Scientist: A phenylalanine stands out in the loop at the start of our target, a cyanobacterial phycocyanobilin lyase alpha subunit.

The target sequence is MIEPFVEHFVPKVQFAAARALYQLTENPMYGERLVKGLQEKTLQVRRSALMDLGAIGYLEAVDAIAKTLAENSLKLIALKGILEHHLTKRSLTQELDNDLVHLMNLMDSLL

The starting binder, 74 residues long, is SEEEEEEEESEADDLFVDALDKSVEIFESPGLDEDSERELERIKELAAKVGGPQYAEALDRLFEEAREIIRRRQ

Co-folded model of the target and the binder:
Amino acid sequence: MIEPFVEHFVPKVQFAAARALYQLTENPMYGERLVKGLQEKTLQVRRSALMDLGAIGYLEAVDAIAKTLAENSLKLIALKGILEHHLTKRSLTQELDNDLVHLMNLMDSLL
Amino acid sequence: SEEEEEEEESEADDLFVDALDKSVEIFESPGLDEDSERELERIKELAAKVGGPQYAEALDRLFEEAREIIRRRQ
């Protein structure tokens, strides 16, 4: 899904808009737009998507991050960023989060 | 010329990306006051000056969406 108000702009702007909107709204449609960047042909685009996904803490991206064709070191940086993001957002009424356990297992697998 | 127009569009795109990042910082700051609202307006005005009205319109739509979601969570 492409965000309508930036659909006529170049991909760099569209990715930046998705990053900003996810940070402000946490709507997964914007995180998924960045996940599509992990499938781009250009390595530098995939690297930028890794950095964006780690910075915004998009937990649903972790499987795509692990699978993308890029350096394991950058994948680990992105996954660590996602983990840190969610550890700092934990509330007093915390539940066991199977998604965070899965993330940690993915990080172990990339060593 | 075409080269000058292409460079101006690239600069407008880069400025727009920077404007998005600044806008996120403002929205995530505690207390969205009148100074914050003035800064958001200045960001839109600069985007329009450098890139044209479509850049300011895009920022305006992003701001409206962000405000709407934030209001619903309060």

How do they meet?

Colleague: The binder's first and third helices lie against that loop, including Phe5, and the helical stretch after it. Every structure and binding outcome here is computed, not measured.

Scientist: Binder Val24 rests on target Ala20, Gln23 and Leu24. Is Val24→Trp likely to gain or lose affinity?

Colleague: Likely to lose it. Tryptophan hydrogen-bonds to target Ala20's backbone, but the Gln23 contact goes, and binder Ala66 leaves target Leu24. The ring may be too bulky here.

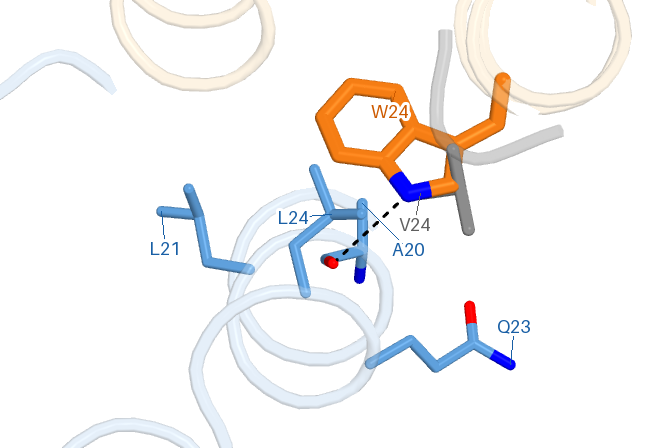
Val24→Trp beside target Ala20, Gln23 and Leu24, with the old side chain gray, the new orange and the target blue. In every panel, a dashed line is a polar contact in that particular model; a bond that most other predictions lack is treated as absent in the text.

Scientist: Binder Asp21 forms a salt bridge with target Arg19, and binder Tyr55 touches target Phe9. Would Asp21→His with Tyr55→Met make a stronger partner?

Colleague: No, a weaker one is predicted. Histidine finds no steady contact, and the pose shifts, putting methionine against target Pro4, Phe5 and His8. Losing the salt bridge may hurt, but either edit could be responsible.

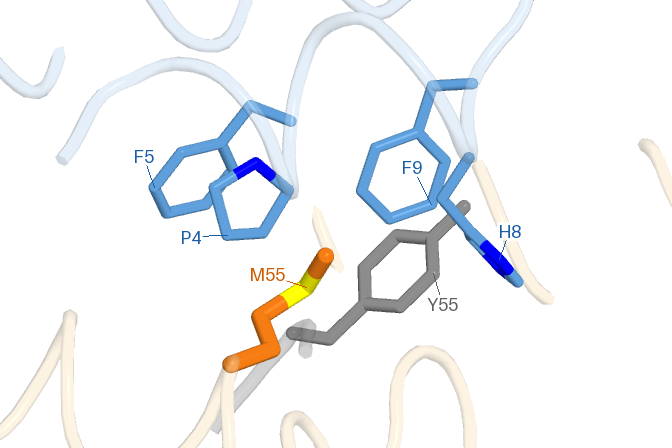
Tyr55→Met with target Pro4, Phe5, His8 and Phe9.

Scientist: Binder Arg73 has no steady target contact. Is the Arg73→Gly candidate a stronger binder?

Colleague: No, it's modelled as weaker. Glycine makes no steady contact either, so contacts don't explain it. Its flexibility might loosen the helix end.

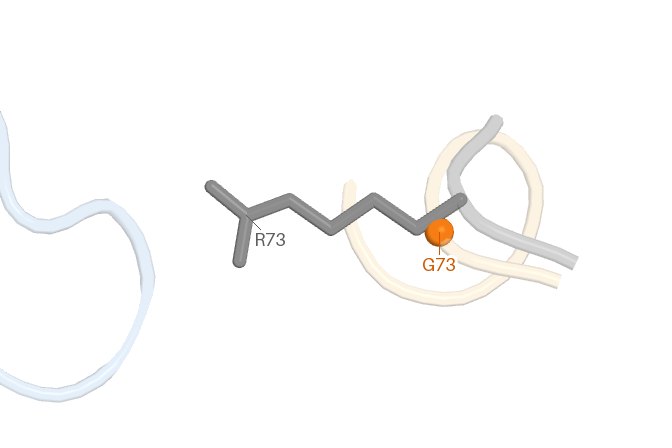
Arg73→Gly, with no target residue close enough to draw.

Scientist: Binder Leu20 lies on target Ala16 and Ala20. With Leu20→Lys, should we expect improvement?

Colleague: No, expect a steep decline. No reliable binding arrangement emerges, probably because those alanines offer nothing to compensate a buried charge.

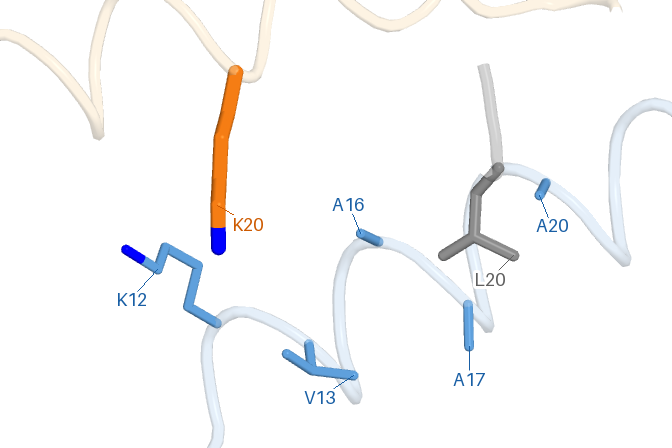
Leu20→Lys placed on the earlier pose, near target Ala16 and Ala20.

Scientist: Binder Ile69 touches target Thr25. How is Ile69→Val likely to affect affinity?

Colleague: A gain is likely, and this becomes the working design. Valine keeps the Thr25 contact, so the cause is unclear; a shorter side chain may fit more easily.

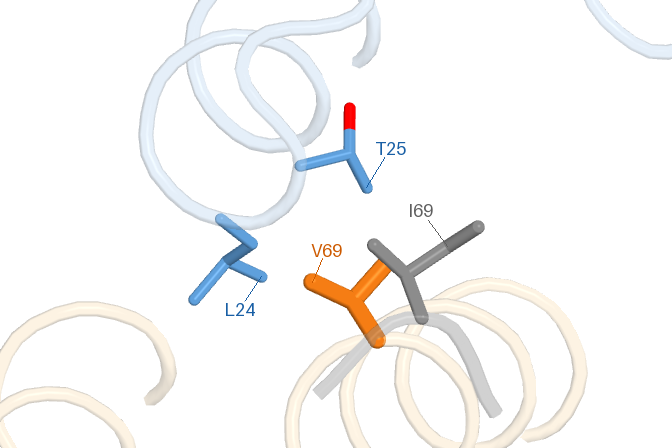
Ile69→Val beside target Leu24 and Thr25.

Scientist: Binder Ala66 sits against target Leu24. Could you check whether Ala66→Lys makes a stronger partner than the working design?

Colleague: The prediction is an equivalent one, so alanine stays. Lysine adds a hydrogen bond to that leucine's backbone, but the pose shifts and binder Gln54 and Tyr55 leave target Phe9. Gains and losses may cancel.

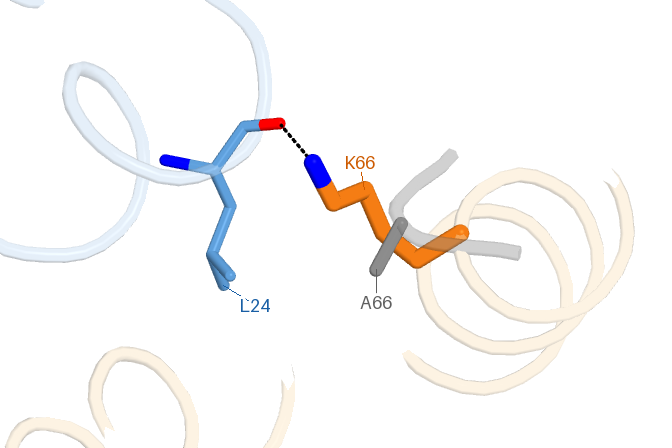
Ala66→Lys beside target Leu24.

Scientist: Back to binder Tyr55, on target Phe9. Does Tyr55→Ile bind more strongly?

Colleague: No, it's predicted to be far weaker. Isoleucine touches target Phe5 and Phe9, but the pose moves, separating binder Leu20 from target Ala16 and binder Leu62 from target Leu24. Branching close to the backbone may seat this helix poorly.

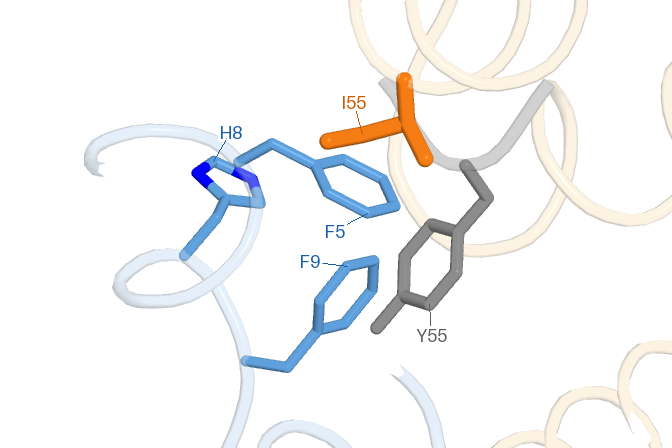
Tyr55→Ile with target Phe5, His8 and Phe9.

Scientist: Binder Leu20 now covers target Ala16, Ala17 and Ala20, while binder Ala58 touches target Phe5. Should Leu20→Ile with Ala58→Phe improve things?

Colleague: No, expect a decline. The new ring reaches target Ile2, Phe5, Val6, Phe9 and Ala17, but isoleucine keeps only Ala16. The ring may prop the surfaces apart, though the edits can't be judged separately.

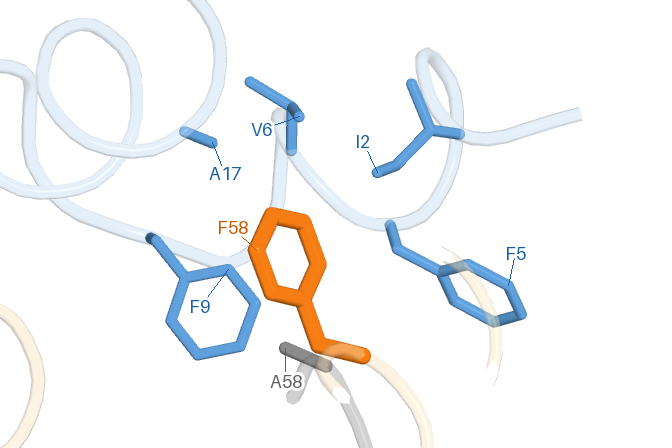
Ala58→Phe among target Ile2, Phe5, Val6, Phe9 and Ala17.

Scientist: Binder Leu62 meets target Leu21 and Leu24, and binder Val69 meets target Thr25. Assess Leu62→Trp together with Val69→Trp.

Colleague: Predicted affinity holds about level, and neither edit is kept. Trp62 adds target Ile2 and Ala20, and Trp69 hydrogen-bonds to target Leu24's backbone. Binder Leu20 and Phe27 lose contacts, though, perhaps offsetting the gains.

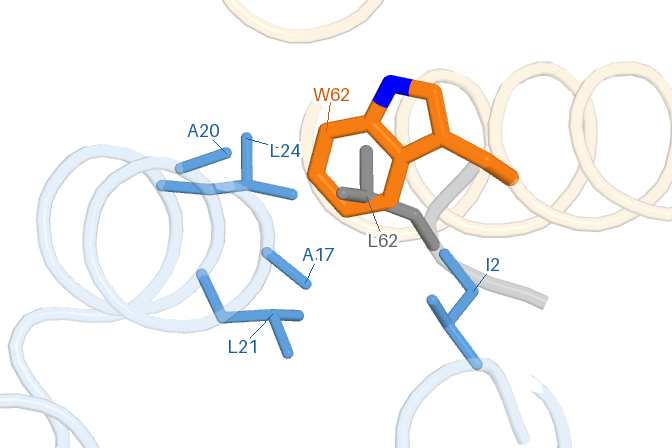
Leu62→Trp near target Ile2, Ala20, Leu21 and Leu24.

Scientist: Would Val24→Gln, at the position touching target Ala20, Gln23 and Leu24, make a stronger partner?

Colleague: No, a much weaker one in the predictions, with no dependable pose. Taken with the tryptophan result, this suggests the spot favors something compact and nonpolar.

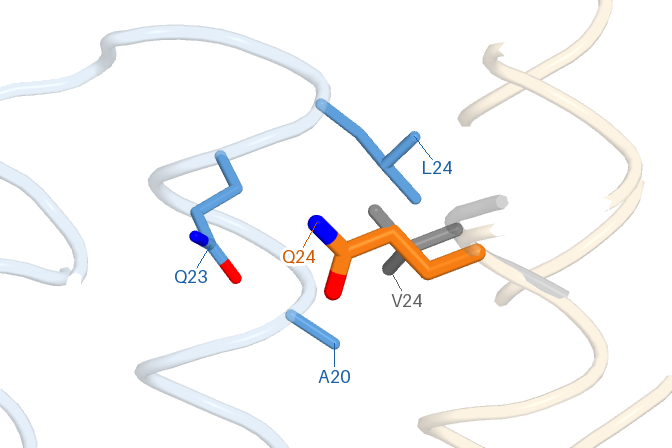
Val24→Gln with target Ala20, Gln23 and Leu24.

Scientist: Binder Ser10 only grazes target Lys12. Is Ser10→Glu a stronger binder?

Colleague: No, it's expected to bind about as well, so serine stays. Glutamate also just brushes the lysine, and an exposed charge without a close partner probably adds little.

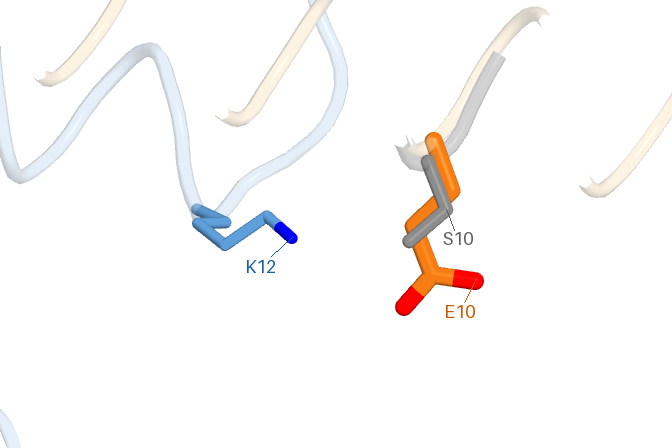
Ser10→Glu near target Lys12.

Scientist: Binder Asp14 forms a salt bridge with target Lys12, and binder Leu20 covers the target's alanine patch. Should we expect improvement from Asp14→Gly with Leu20→Val?

Colleague: No, expect no meaningful change, and both are set aside. The bridge disappears and valine keeps only target Ala20. New contacts may compensate, including a hydrogen bond from binder Arg73 to target Leu24's backbone.

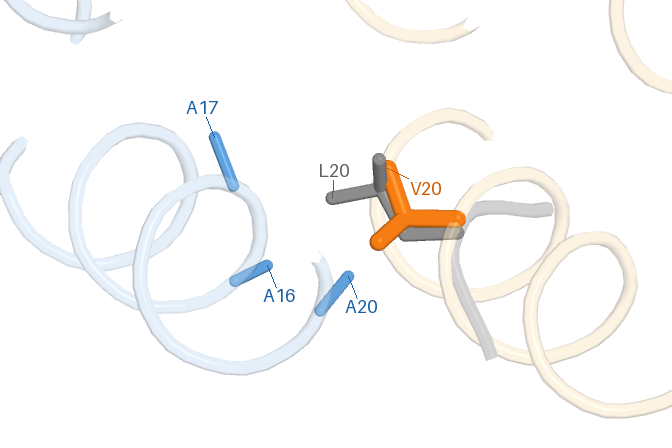
Leu20→Val beside target Ala16, Ala17 and Ala20.

Scientist: Binder Val69 rests on target Thr25. Is Val69→Ala likely to gain or lose affinity?

Colleague: Likely to gain, and the working design takes it. Alanine still touches Thr25, while binder Arg73 hydrogen-bonds to target Leu24's backbone. A small residue may let the helix end settle closer, although the tryptophan pair suggests bulk can be accommodated.

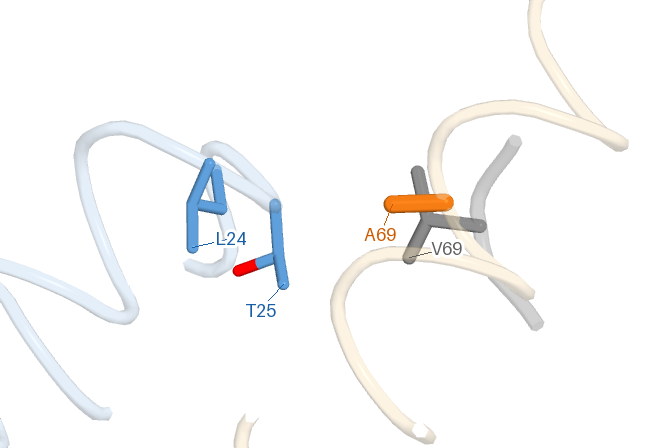
Val69→Ala beside target Leu24 and Thr25.

Scientist: Binder Gln54 leans on target Phe9. Could you check whether Gln54→Glu gives a stronger partner?

Colleague: It's modelled as equivalent, so glutamine stays. The similarly shaped glutamate keeps that contact. Binder Glu65 moves away from the like-charged target Glu3, without evident benefit.

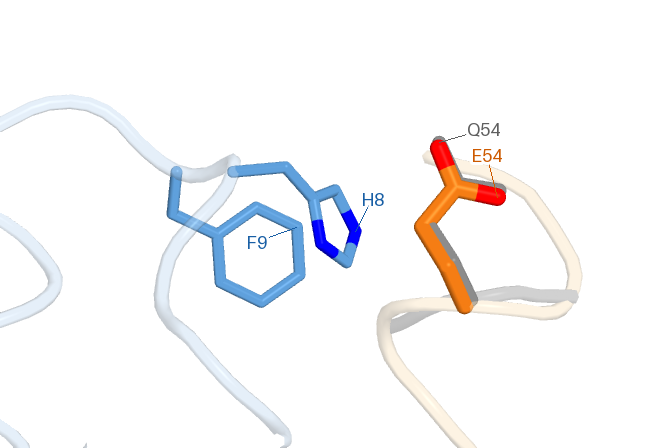
Gln54→Glu near target His8 and Phe9.

Scientist: Binder Ala58 now touches target Phe9. Is Ala58→Ile a stronger binder?

Colleague: No, weaker by prediction. Isoleucine reaches target Phe5, Val6 and Phe9, but binder Leu20 loses target Ala17. As with phenylalanine here, extra bulk may cost packing elsewhere.

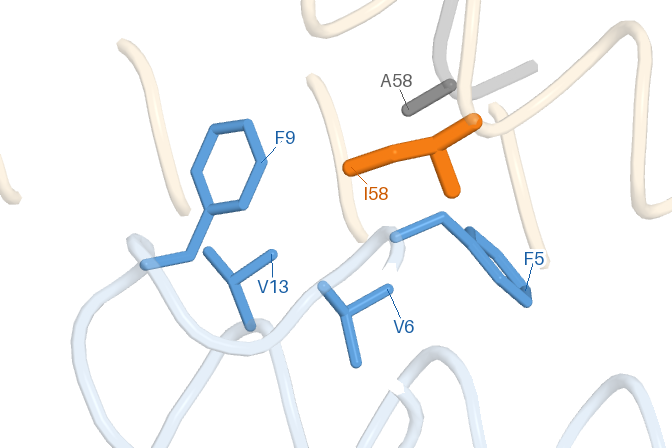
Ala58→Ile among target Phe5, Val6, Phe9 and Val13.

Scientist: Binder Tyr55 touches target Phe9, and binder Arg61 touches target Phe5. If we introduce Tyr55→Arg and Arg61→Phe, should the binder improve?

Colleague: Yes, improvement is expected, and both join the working design. Arg55 scarcely reaches Phe9, but Phe61 nestles against target Met1, Ile2, Glu3, Pro4 and Leu21. Binder Phe16 and Leu20 also gain target Phe5. An aromatic ring plausibly suits this largely nonpolar corner, but neither edit is tested alone.

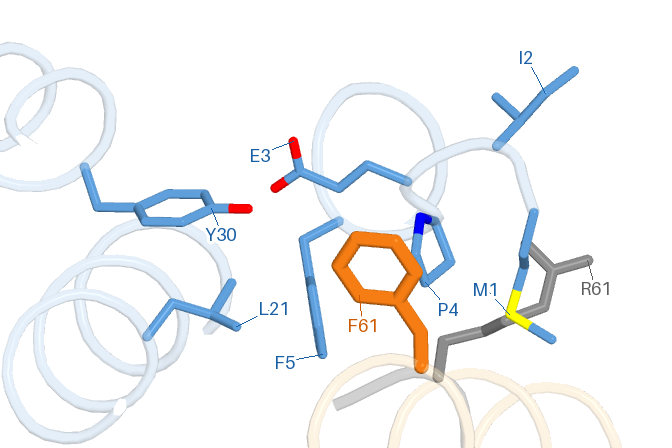
Arg61→Phe near target Met1, Ile2, Glu3, Pro4 and Leu21.

Scientist: Binder Leu20 now contacts target Phe5, Ala16 and Ala17. How is Leu20→Val alone likely to affect affinity?

Colleague: A loss is likely. Valine loses Phe5 and only skims the alanines, so it seems too short in this arrangement. Its earlier neutral result came with another edit and different surrounding contacts.

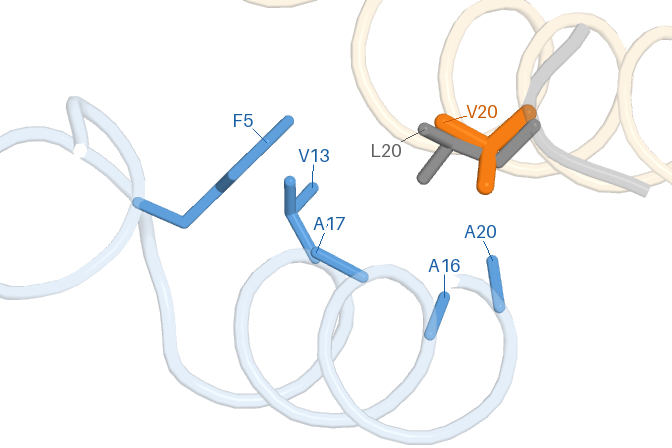
Leu20→Val with target Phe5, Ala16, Ala17 and Ala20.

Scientist: Binder Phe16 lies against target Phe5, Phe9 and Val13. Would Phe16→Tyr make a stronger partner?

Colleague: No, an equivalent one is predicted, so phenylalanine stays. Tyrosine keeps the same contacts, suggesting that the ring matters and the hydroxyl adds little.

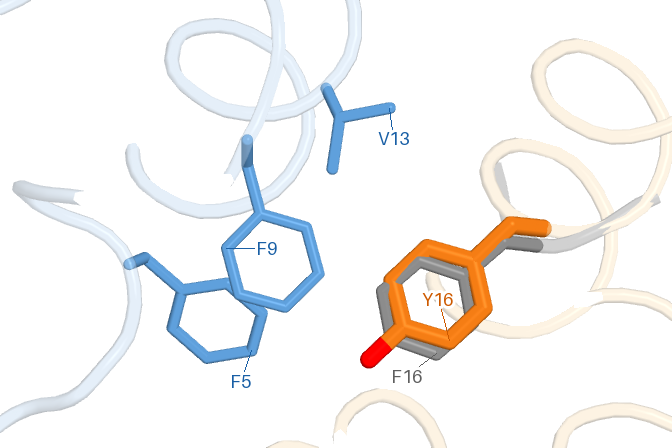
Phe16→Tyr against target Phe5, Phe9 and Val13.

Scientist: Which design comes out best overall?

Colleague: The one carrying Tyr55→Arg, Arg61→Phe and Ile69→Ala. It is predicted to bind far better than the start, with a confidently modelled interface.

Its sequence is SEEEEEEEESEADDLFVDALDKSVEIFESPGLDEDSERELERIKELAAKVGGPQRAEALDFLFEEAREAIRRRQ

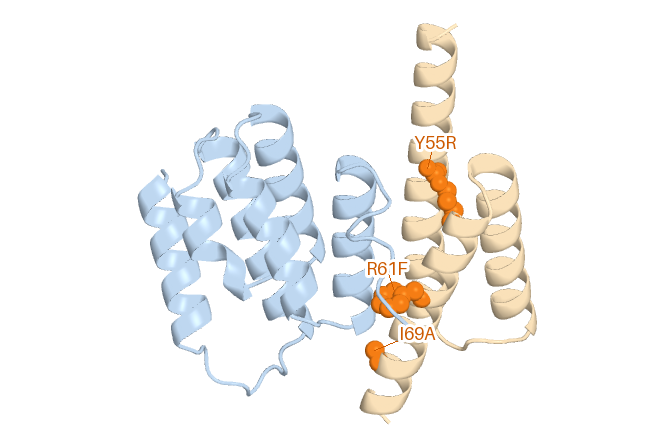
The final complex, with the target pale blue, the binder pale orange and the changed side chains as orange spheres.

Scientist: So what does this target want from a binder?

Colleague: The predictions favor a closely fitted nonpolar core. On the binder's first helix, that means an aromatic ring at 16 against target Phe5 and Phe9, leucine at 20 reaching the alanine patch, and compact valine at 24 by target Leu24. Binder Asp14 and Asp21 provide salt bridges to target Lys12 and Arg19, though neither is tested alone.

On the third helix, they favor alanine at 58 and 69, with Leu62 retained against target Leu21 and Leu24. Phenylalanine at 61 covers the start of the target's loop and is favored together with arginine at 55.

They argue against lysine or a shortened side chain at binder position 20, polarity or bulk at 24, bulk at 58, isoleucine at 55 and glycine at 73. Extra contacts at one position often bring no predicted gain when packing is lost elsewhere.